# Mutations in a minibinder against an Fe2OG dioxygenase domain-containing protein from Chrysotila carterae

Target sequence: MCTASSTQNQPLSRLTTFQYKAGEDLGLDMHTDACDVTLNVCLGKEFVGAGLTLCGLRGAPAGSERRFVYRHAHVRGKALMHLGHHRHGADDIVSGERYNLIMWNKNSTYRLTREFMGKYMQPPSTDRETPDLVCLSYTHDDDYETYKKFPEGKRPRRDQGG

Starting binder: MVEFYKYDNKKLKVKLFRNKNGQLEMDITIKKEIKIEDIIKELGKIKKSIFEGFMKAIKKVEPEDAIVIVKISVE

Modelled complex:
């Protein structure tokens, strides 16, 4: 859940500042953004942990979305721009406070092209592969428990009720 | 070196290209003594052209490579 702290100047683009504090904020499960392009700027200052792991694209052939792509270390003045459909998650912040400026932009024209559909929405490969474990989502992957234990306090209710 | 976008005026310079490591990179250089509101205003003017450049760039790369490393510096 994100807390907005800045004035939005453009209806088609949203700009929000986030604060992440050790002891108060948890890491984020793997997910995708409801936008076409995300820009994430680290404003600093002192912190440890809270890296960003990017995986494949939602809607890609089976196995692709859950493949590791890139690990981003947040550094003051450095940013990352990625597609909203990149599955990504954040590690817990270990110490300190981190501030980020995030811009979510929509541009649906490219997403509807045959070129996008051909590159990102391929039919499933017959060469099924084990997912990269760092890319598993405890809320979105039904086979999560095959590979990893649920994080403490995150077990789905259906497992508890039998 | 292939450049997908370039903008350069008295306030800021923006380049989008594929770097030596094969990664898409955007270098944003803020010219000296420019106030933050002027930077925001300039970025707003070129937002559409930046996104058009980005869309052109990702058409030339594999899905995994559709990530841009952004470096921001001040002159």
């Amino acid at each position: 859940m994100c807390t907005a702290s800045s004035t939005q100047n453009q209806p088609l683009s949203r700009l929000t500042t986030f604060q992440y504090k050790a002891g108060e904020d948890l890491g984020l499960d793997m997910h995708t953004d409801a936008c076409d392009v995300t820009l994430n700027v680290c404003l600093g200052k002192e912190f440890v942990g809270a890296g960003l792991t990017l995986c494949g694209l939602r809607g890609a052939p089976a196995g692709s979305e859950r493949r590791f792509v890139y690990r981003h270390a947040h550094v003051r003045g450095k940013a990352l721009m990625h597609l909203g459909h990149h599955r990504h998650g954040a590690d817990d912040i270990v110490s300190g406070e981190r501030y980020n400026l995030i811009m979510w932009n929509k541009n649906s024209t490219y997403r509807l092209t045959r070129e996008f559909m051909g590159k990102y929405m391929q039919p499933p490969s017959t060469d099924r592969e084990t997912p990269d474990l760092v890319c598993l989502s405890y809320t979105h992957d039904d086979d999560y428990e095959t590979y990893k234990k649920f994080p403490e306090g995150k077990r789905p209710r259906r497992d508890q009720g039998g | 070196m292939v450049e997908f976008y370039k903008y350069d005026n008295k306030k800021l310079k923006v380049k989008l290209f594929r770097n030596k490591n094969g990664q898409l990179e955007m270098d944003i250089t803020i010219k000296k003594e420019i106030k933050i509101e002027d930077i925001i205003k300039e970025l707003g003017k070129i937002k559409k052209s930046i996104f058009e450049g980005f869309m052109k760039a990702i058409k030339k790369v594999e899905p995994e490579d559709a990530i841009v490393i952004v470096k921001i510096s001040v002159e």

All structures and binding effects described here were predicted by computation, and none was measured.

## K47->Y/K59->E/P63->D/E64->R

The starting design was the first incumbent, the best design so far. In its helix, K47 grazed target S13, while K59 packed on target E115 and made a backbone hydrogen bond to K119. In the following loop, P63 lay against target K119 and Y120, and E64 against V69.

Predicted binding was essentially unchanged, and the incumbent stayed. In a shifted pose, Y47 reached target P11, R64 kept V69, and D63 met L57 and formed a salt bridge with K119. The new interactions may have offset E59's loss of steady contact.

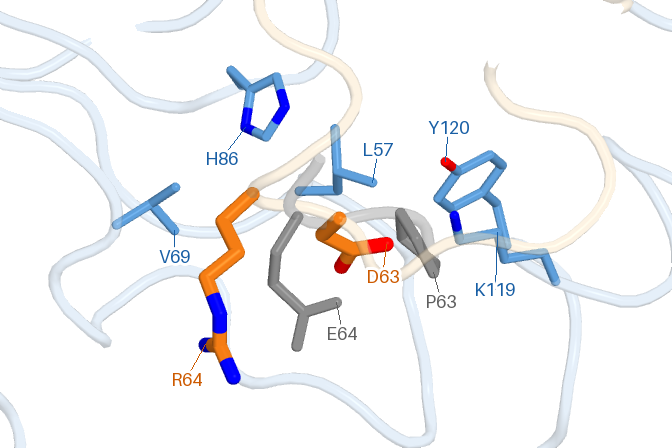
P63->D and E64->R near target L57, V69 and K119, with old side chains gray, new ones orange and target residues blue. Throughout, dashed lines are the polar contacts of just the one model drawn; the description keeps to bonds found in a majority of the models.

## F51->W/K59->L/E64->R/I67->M

Binder helix residue F51 rested on target V37, K59 on E115 and K119, and E64 on V69. I67, in the binder's last strand, packed against target L54, Y70, L80 and H86.

Predicted affinity was far lower, and the variant could not be docked with confidence. R64 had been tolerated before, so suspicion fell more on the bulky tryptophan, the leucine or the flexible methionine.

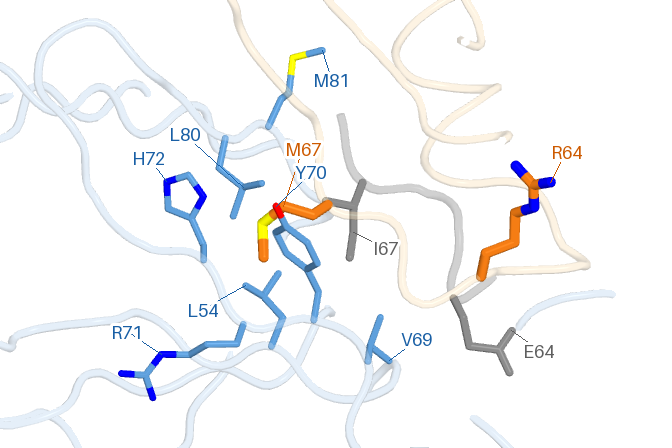
I67->M and E64->R, overlaid on the incumbent's pose, near target L54, V69, Y70 and L80.

## I40->M/E64->R/A66->E

Binder helix residue I40 had no steady target contact, whereas loop residues E64 and A66 lay on target V69 and L83, respectively.

This combination reduced predicted binding and left the pose uncertain. A charged glutamate may have been a poor neighbour for the nonpolar target L83, although its effect was not isolated.

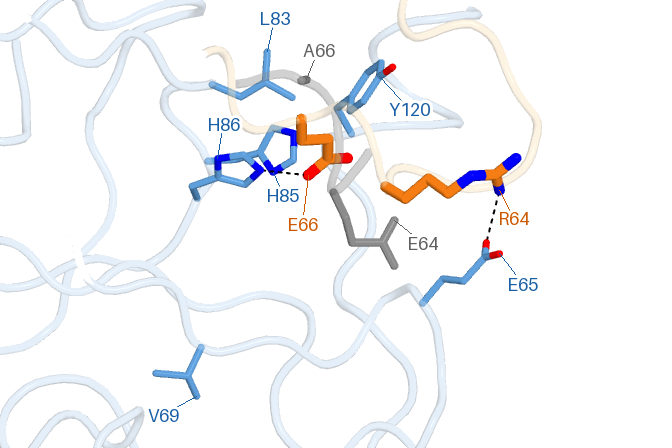
A66->E and E64->R near target V69, L83 and H86.

## F51->I/K59->R/P63->I

All these binder positions were engaged: F51 with target V37, K59 with E115 and K119, and P63 with K119 and Y120.

Predicted affinity was about the same, so the incumbent was retained. I51 packed on target N105 instead, R59 formed a salt bridge with E115, and I63 spread over L57, L83, F116 and K119. These gains may have balanced the loss of the aromatic ring at 51.

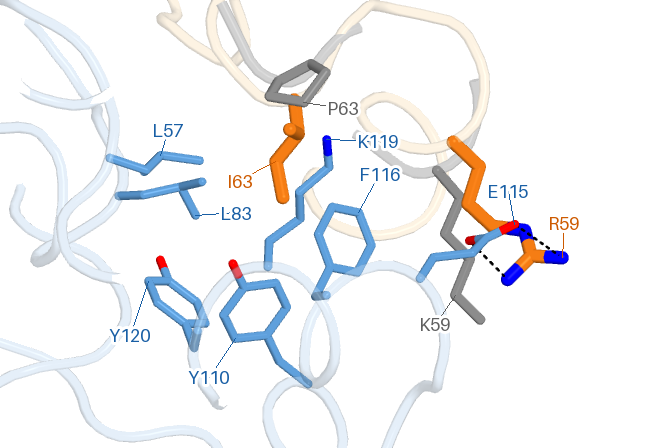
P63->I and K59->R near target L57, E115, F116 and K119.

## M55->Q/K60->A/A66->V/I67->Y

On the binder helix, M55 packed against target Y110 and K60 had no steady partner. A66 touched target L83, and I67 sat among L54, Y70, L80 and H86.

Predicted binding fell sharply, and no reliable pose emerged. A polar glutamine might have weakened the packing on target Y110, or the larger residues at 66 and 67 might have crowded the interface together.

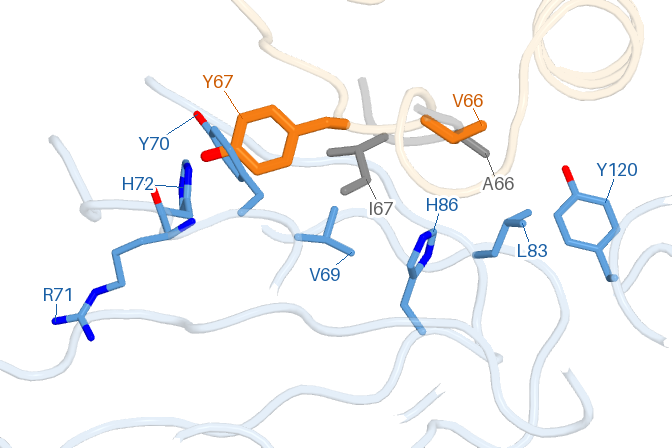
I67->Y and A66->V, overlaid on the incumbent's pose, near target V69, Y70, L83 and H86.

## M26->N/F54->W/A66->G

Binder strand residue M26 brushed target M81, helix residue F54 covered M81 and L83, and A66 also met L83.

The variant had lower predicted affinity and no dependable placement. Every mutation altered the covering of the same nonpolar patch, plausibly by adding polarity at 26, adding bulk at 54 and removing a methyl group at 66.

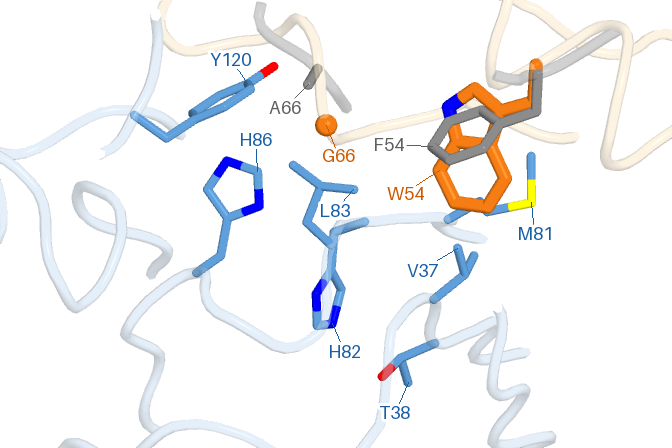
F54->W and A66->G, overlaid on the incumbent's pose, near target M81, H82 and L83.

## I58->D/A66->K/V70->N

Binder helix residue I58 packed on target Y110, and A66 on L83. Binder V70 both packed on target A79 and paired with its backbone, strand to strand.

Predicted binding was greatly reduced, with the complex left unresolved. Charged or polar groups had replaced nonpolar contacts throughout, and burying them would probably have cost favourable interactions with water.

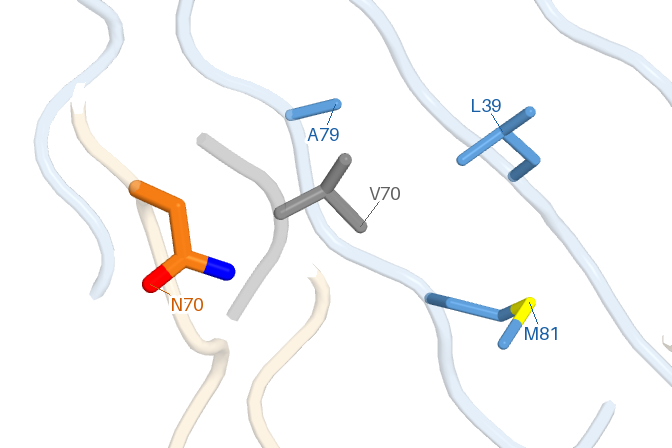
V70->N, overlaid on the incumbent's pose, near target L39, A79 and M81.

## E52->S/I67->Y/V68->A

Binder helix residue E52 made no steady contact. In the strand, I67 touched target L54, Y70, L80 and H86, while V68 packed on M81 and hydrogen-bonded to its backbone.

Predicted affinity was much higher, and this variant became the incumbent. Y67 packed on target L54, V69, Y70 and H82, while S52 remained free. A68 kept only the backbone bond, but binder M26 and F51 now packed on target M81, and M55 reached L83. The smaller alanine may have let the binder close around M81. Y67 had also appeared in an earlier loss, so its value seemed to depend on the accompanying mutations.

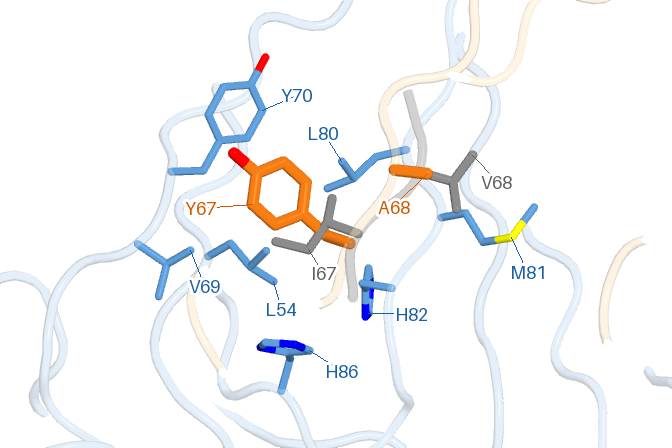
I67->Y and V68->A near target L54, Y70, M81 and H82.

## Q23->I/I40->L/V70->Y

Binder strand residue Q23 only skimmed target Y70, and I40 lacked a steady partner. Binder V70 held the packing and backbone pairing with target A79.

A large drop in predicted affinity followed, without a trustworthy pose. Tyrosine may have been too large for the valine's place, disturbing the paired strands.

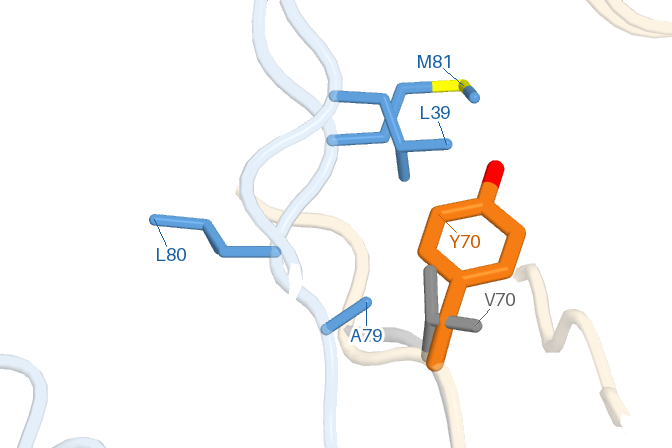
V70->Y near target L39, A79 and M81.

## F51->K/P63->G/Y67->S/I72->V

Binder F51 now packed on target V37, M81 and N105, and P63 grazed L57 and H86. Y67 lay against target L54, V69, Y70 and H82, while I72, further along the strand, packed and paired with G77.

Predicted binding was far weaker, and the binder's position was uncertain. Losing both aromatic rings, one to a charged side chain, probably removed much of the nonpolar packing.

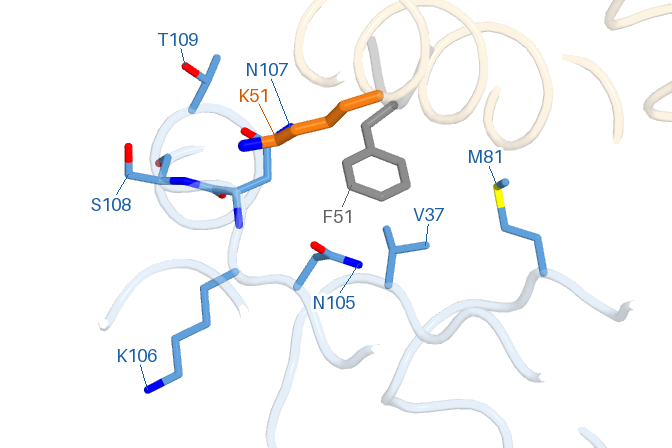
F51->K, overlaid on the incumbent's pose, near target V37, M81 and N105.

## D38->E/G44->L/K60->Y

D38, G44 and K60 all belonged to the binder helix, and none touched the target steadily.

Predicted binding improved, and the mutations were carried into a new incumbent. L44 packed on target M103, Y60 brushed K119, and E38 made no steady contact. Leucine was the likeliest contributor, since it added a nonpolar contact and favours a helix more than glycine does.

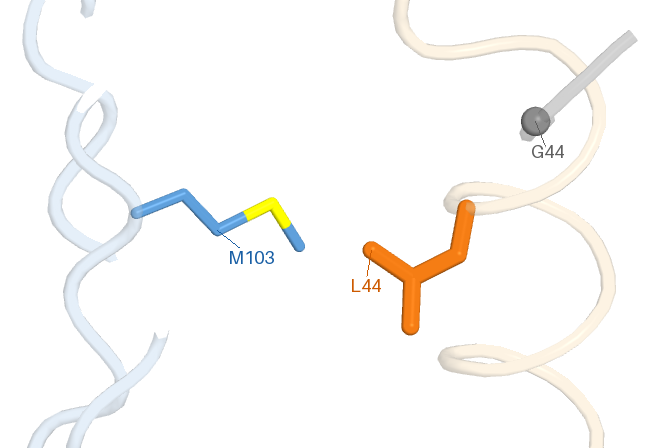
G44->L beside target M103.

## I36->Q/L44->I/F54->L/E64->A

Along the binder helix, I36 packed on target L43, L44 on M103, and F54 on V37, M81 and H82. Loop residue E64 was only lightly in contact with target V69.

The variant showed much lower predicted affinity and could not be placed reliably. Although conservative, the mutations at 44 and 54 may have spoiled a close fit, while Q36 brought polarity to a nonpolar contact.

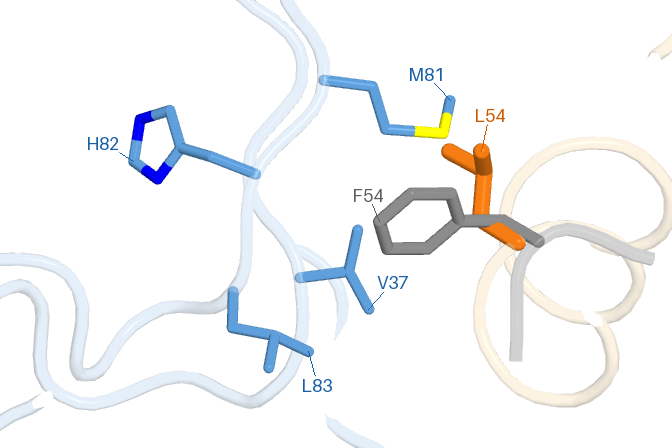
F54->L, overlaid on the incumbent's pose, near target V37, M81 and H82.

## I39->L/L44->N/Y67->L/A68->V

Binder helix residue I39 had no steady contact, and L44 rested on target M103. Y67 covered target L54, V69, Y70 and H82, and A68 paired with the M81 backbone.

Here predicted binding was strongly reduced. N44 only grazed target L15 and M103, L67 retained just Y70 and H82, and binder L39 stayed free. V68 packed on target M81 again and K47 gained M103, but binder M55 and I58 both lost L83. The pattern suggested that leucine at 44, a ring at 67 and a small residue at 68 had helped, without separating their contributions.

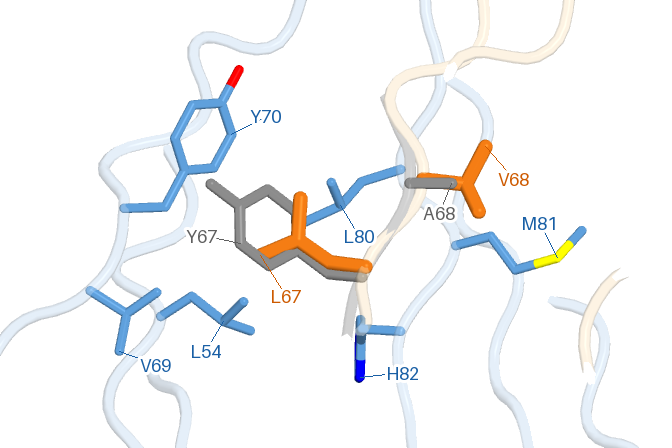
Y67->L and A68->V near target L54, Y70, M81 and H82.

## K48->E/M55->L/I58->V/E64->L

In the binder helix, K48 had no steady partner and M55 packed on target V37, L83 and Y110. I58 touched target L83 and Y120 and made a backbone hydrogen bond to K119. E64 skimmed target V69.

With higher predicted affinity, this variant replaced the incumbent. E48 hydrogen-bonded to target S13 and N105, L55 packed on V37, N107 and Y110, and L64 on G56 and V69. V58 kept only its backbone bond. Binder K47 gained target M103, and A66 exchanged Y120 for packing on L83 and a backbone bond to H86. The added hydrogen bonds and loop packing probably outweighed the contacts surrendered.

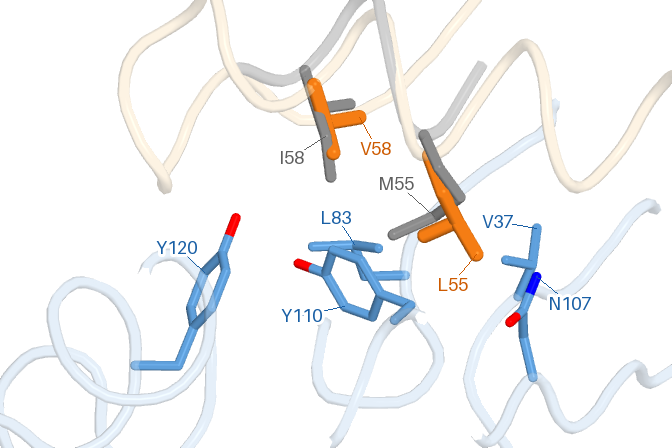
M55->L and I58->V near target V37, L83, N107 and Y110.

## E25->A/E48->Q/Y67->F/S73->T

Binder strand residues E25 and S73 made no steady contacts. E48 hydrogen-bonded to target S13 and N105, and Y67 packed on L54, V69, Y70 and H82.

Predicted binding remained comparable, and the incumbent stood. F67 preserved the tyrosine's contacts, suggesting that the ring mattered more than the hydroxyl. Q48 kept the bond to target N105 alone, so a charge there seemed dispensable. A25 and T73 stayed free, while binder L44 gained target L15 and K47 lost M103.

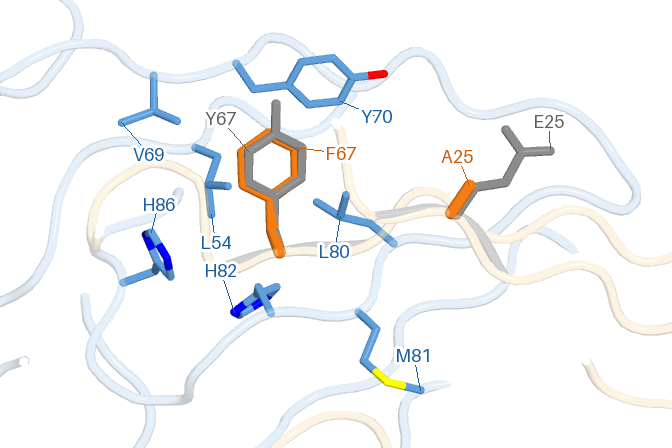
Y67->F and E25->A, with target L54, V69, Y70 and H82.

## I30->L/D65->N/A66->L

Neither binder strand residue I30 nor loop residue D65 touched the target steadily. A66 packed on target L83 and made a backbone hydrogen bond to H86.

Predicted affinity was lower. L66 met target L57 and R58 instead, while L30 and N65 remained free. Binder E48 lost its hydrogen bonds and K47 lost target M103, although S52 bonded to target N107 and Y67 reached L80. Leucine may have been too large for the alanine's site, displacing the loop and, indirectly, the helix.

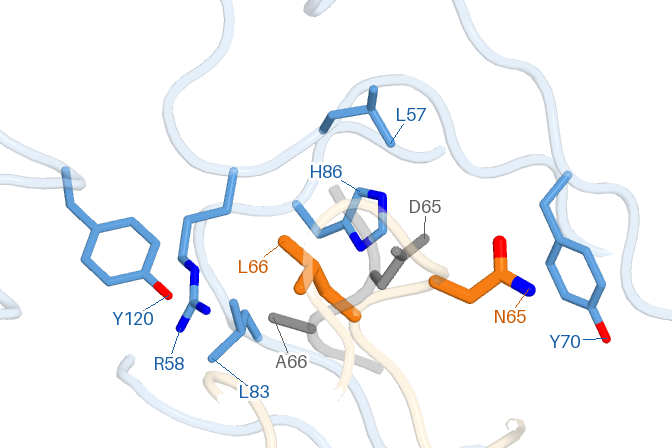
A66->L and D65->N near target L57, R58, L83 and H86.

## S49->T/V58->S/P63->I/V70->T

Binder helix residue S49 had no steady contact, V58 made a backbone bond to target K119, and P63 packed on K119 and Y120. Binder V70 packed and paired with target A79.

These mutations greatly reduced predicted binding. S58 exchanged its bond for packing on target L83, I63 moved to L57 and A60, and T49 stayed free. T70 kept both interactions with target A79, while binder I50 gained M81 and L64 lost G56. Release of target K119 and a hydroxyl in place of a valine methyl may have contributed, but the contacts did not fully explain so large a loss.

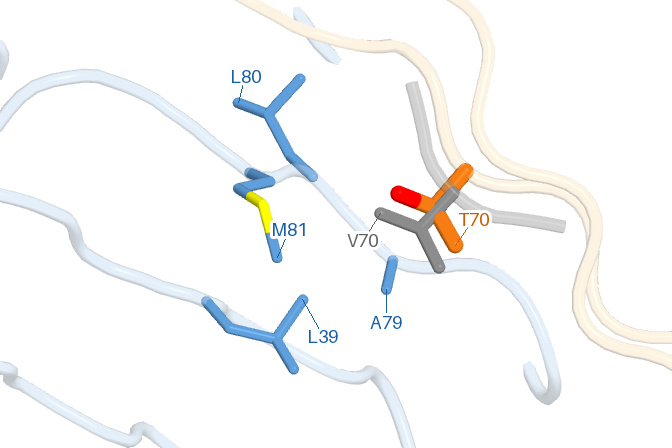
V70->T near target L39, A79 and M81.

## The final design and what the target favoured

The best design carried D38->E/G44->L/K48->E/E52->S/M55->L/I58->V/K60->Y/E64->L/I67->Y/V68->A. Its predicted affinity was much higher than that of the starting binder, and its interface was modelled with confidence.

Final binder: MVEFYKYDNKKLKVKLFRNKNGQLEMDITIKKEIKIEEIIKELLKIKESIFSGFLKAVKYVEPLDAYAIVKISVE

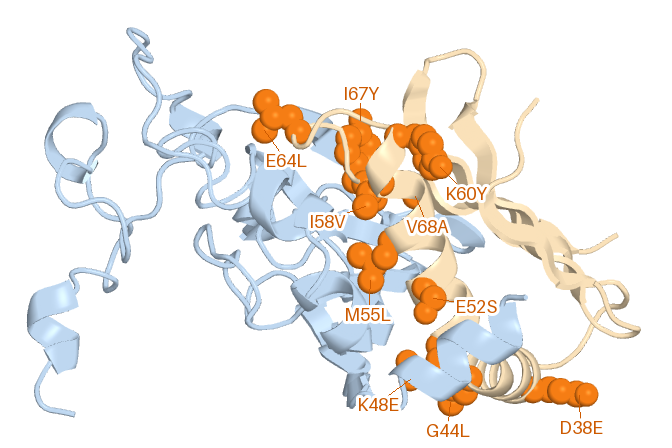
The whole final complex, with the target pale blue, the binder pale orange and the mutated side chains as orange spheres.

Because mutations always came in groups, the preferences at single positions remained inferences. The predictions favoured a binder strand paired through A68, V70 and I72 with target M81, A79 and G77. That strand did best with an aromatic ring at 67, against target L54, V69, Y70 and H82, a small residue at 68 and valine at 70.

On the binder helix, the predictions favoured leucine at 44 against target M103, phenylalanines at 51 and 54 over V37 and M81, and a nonpolar residue at 55 against Y110. Glutamate or glutamine at 48 supplied a hydrogen bond to target N105. Binder V58, K59 and V61 held target K119 through backbone bonds, and the loop did best with leucine at 64 and alanine at 66.

Positions 59 and 63 tolerated several side chains, although new salt bridges there came with no net predicted gain. The predictions argued against replacing binder F54, A66 or V70, against tryptophan or lysine at 51, and against polar side chains at the nonpolar sites 44, 55, 58 and 67.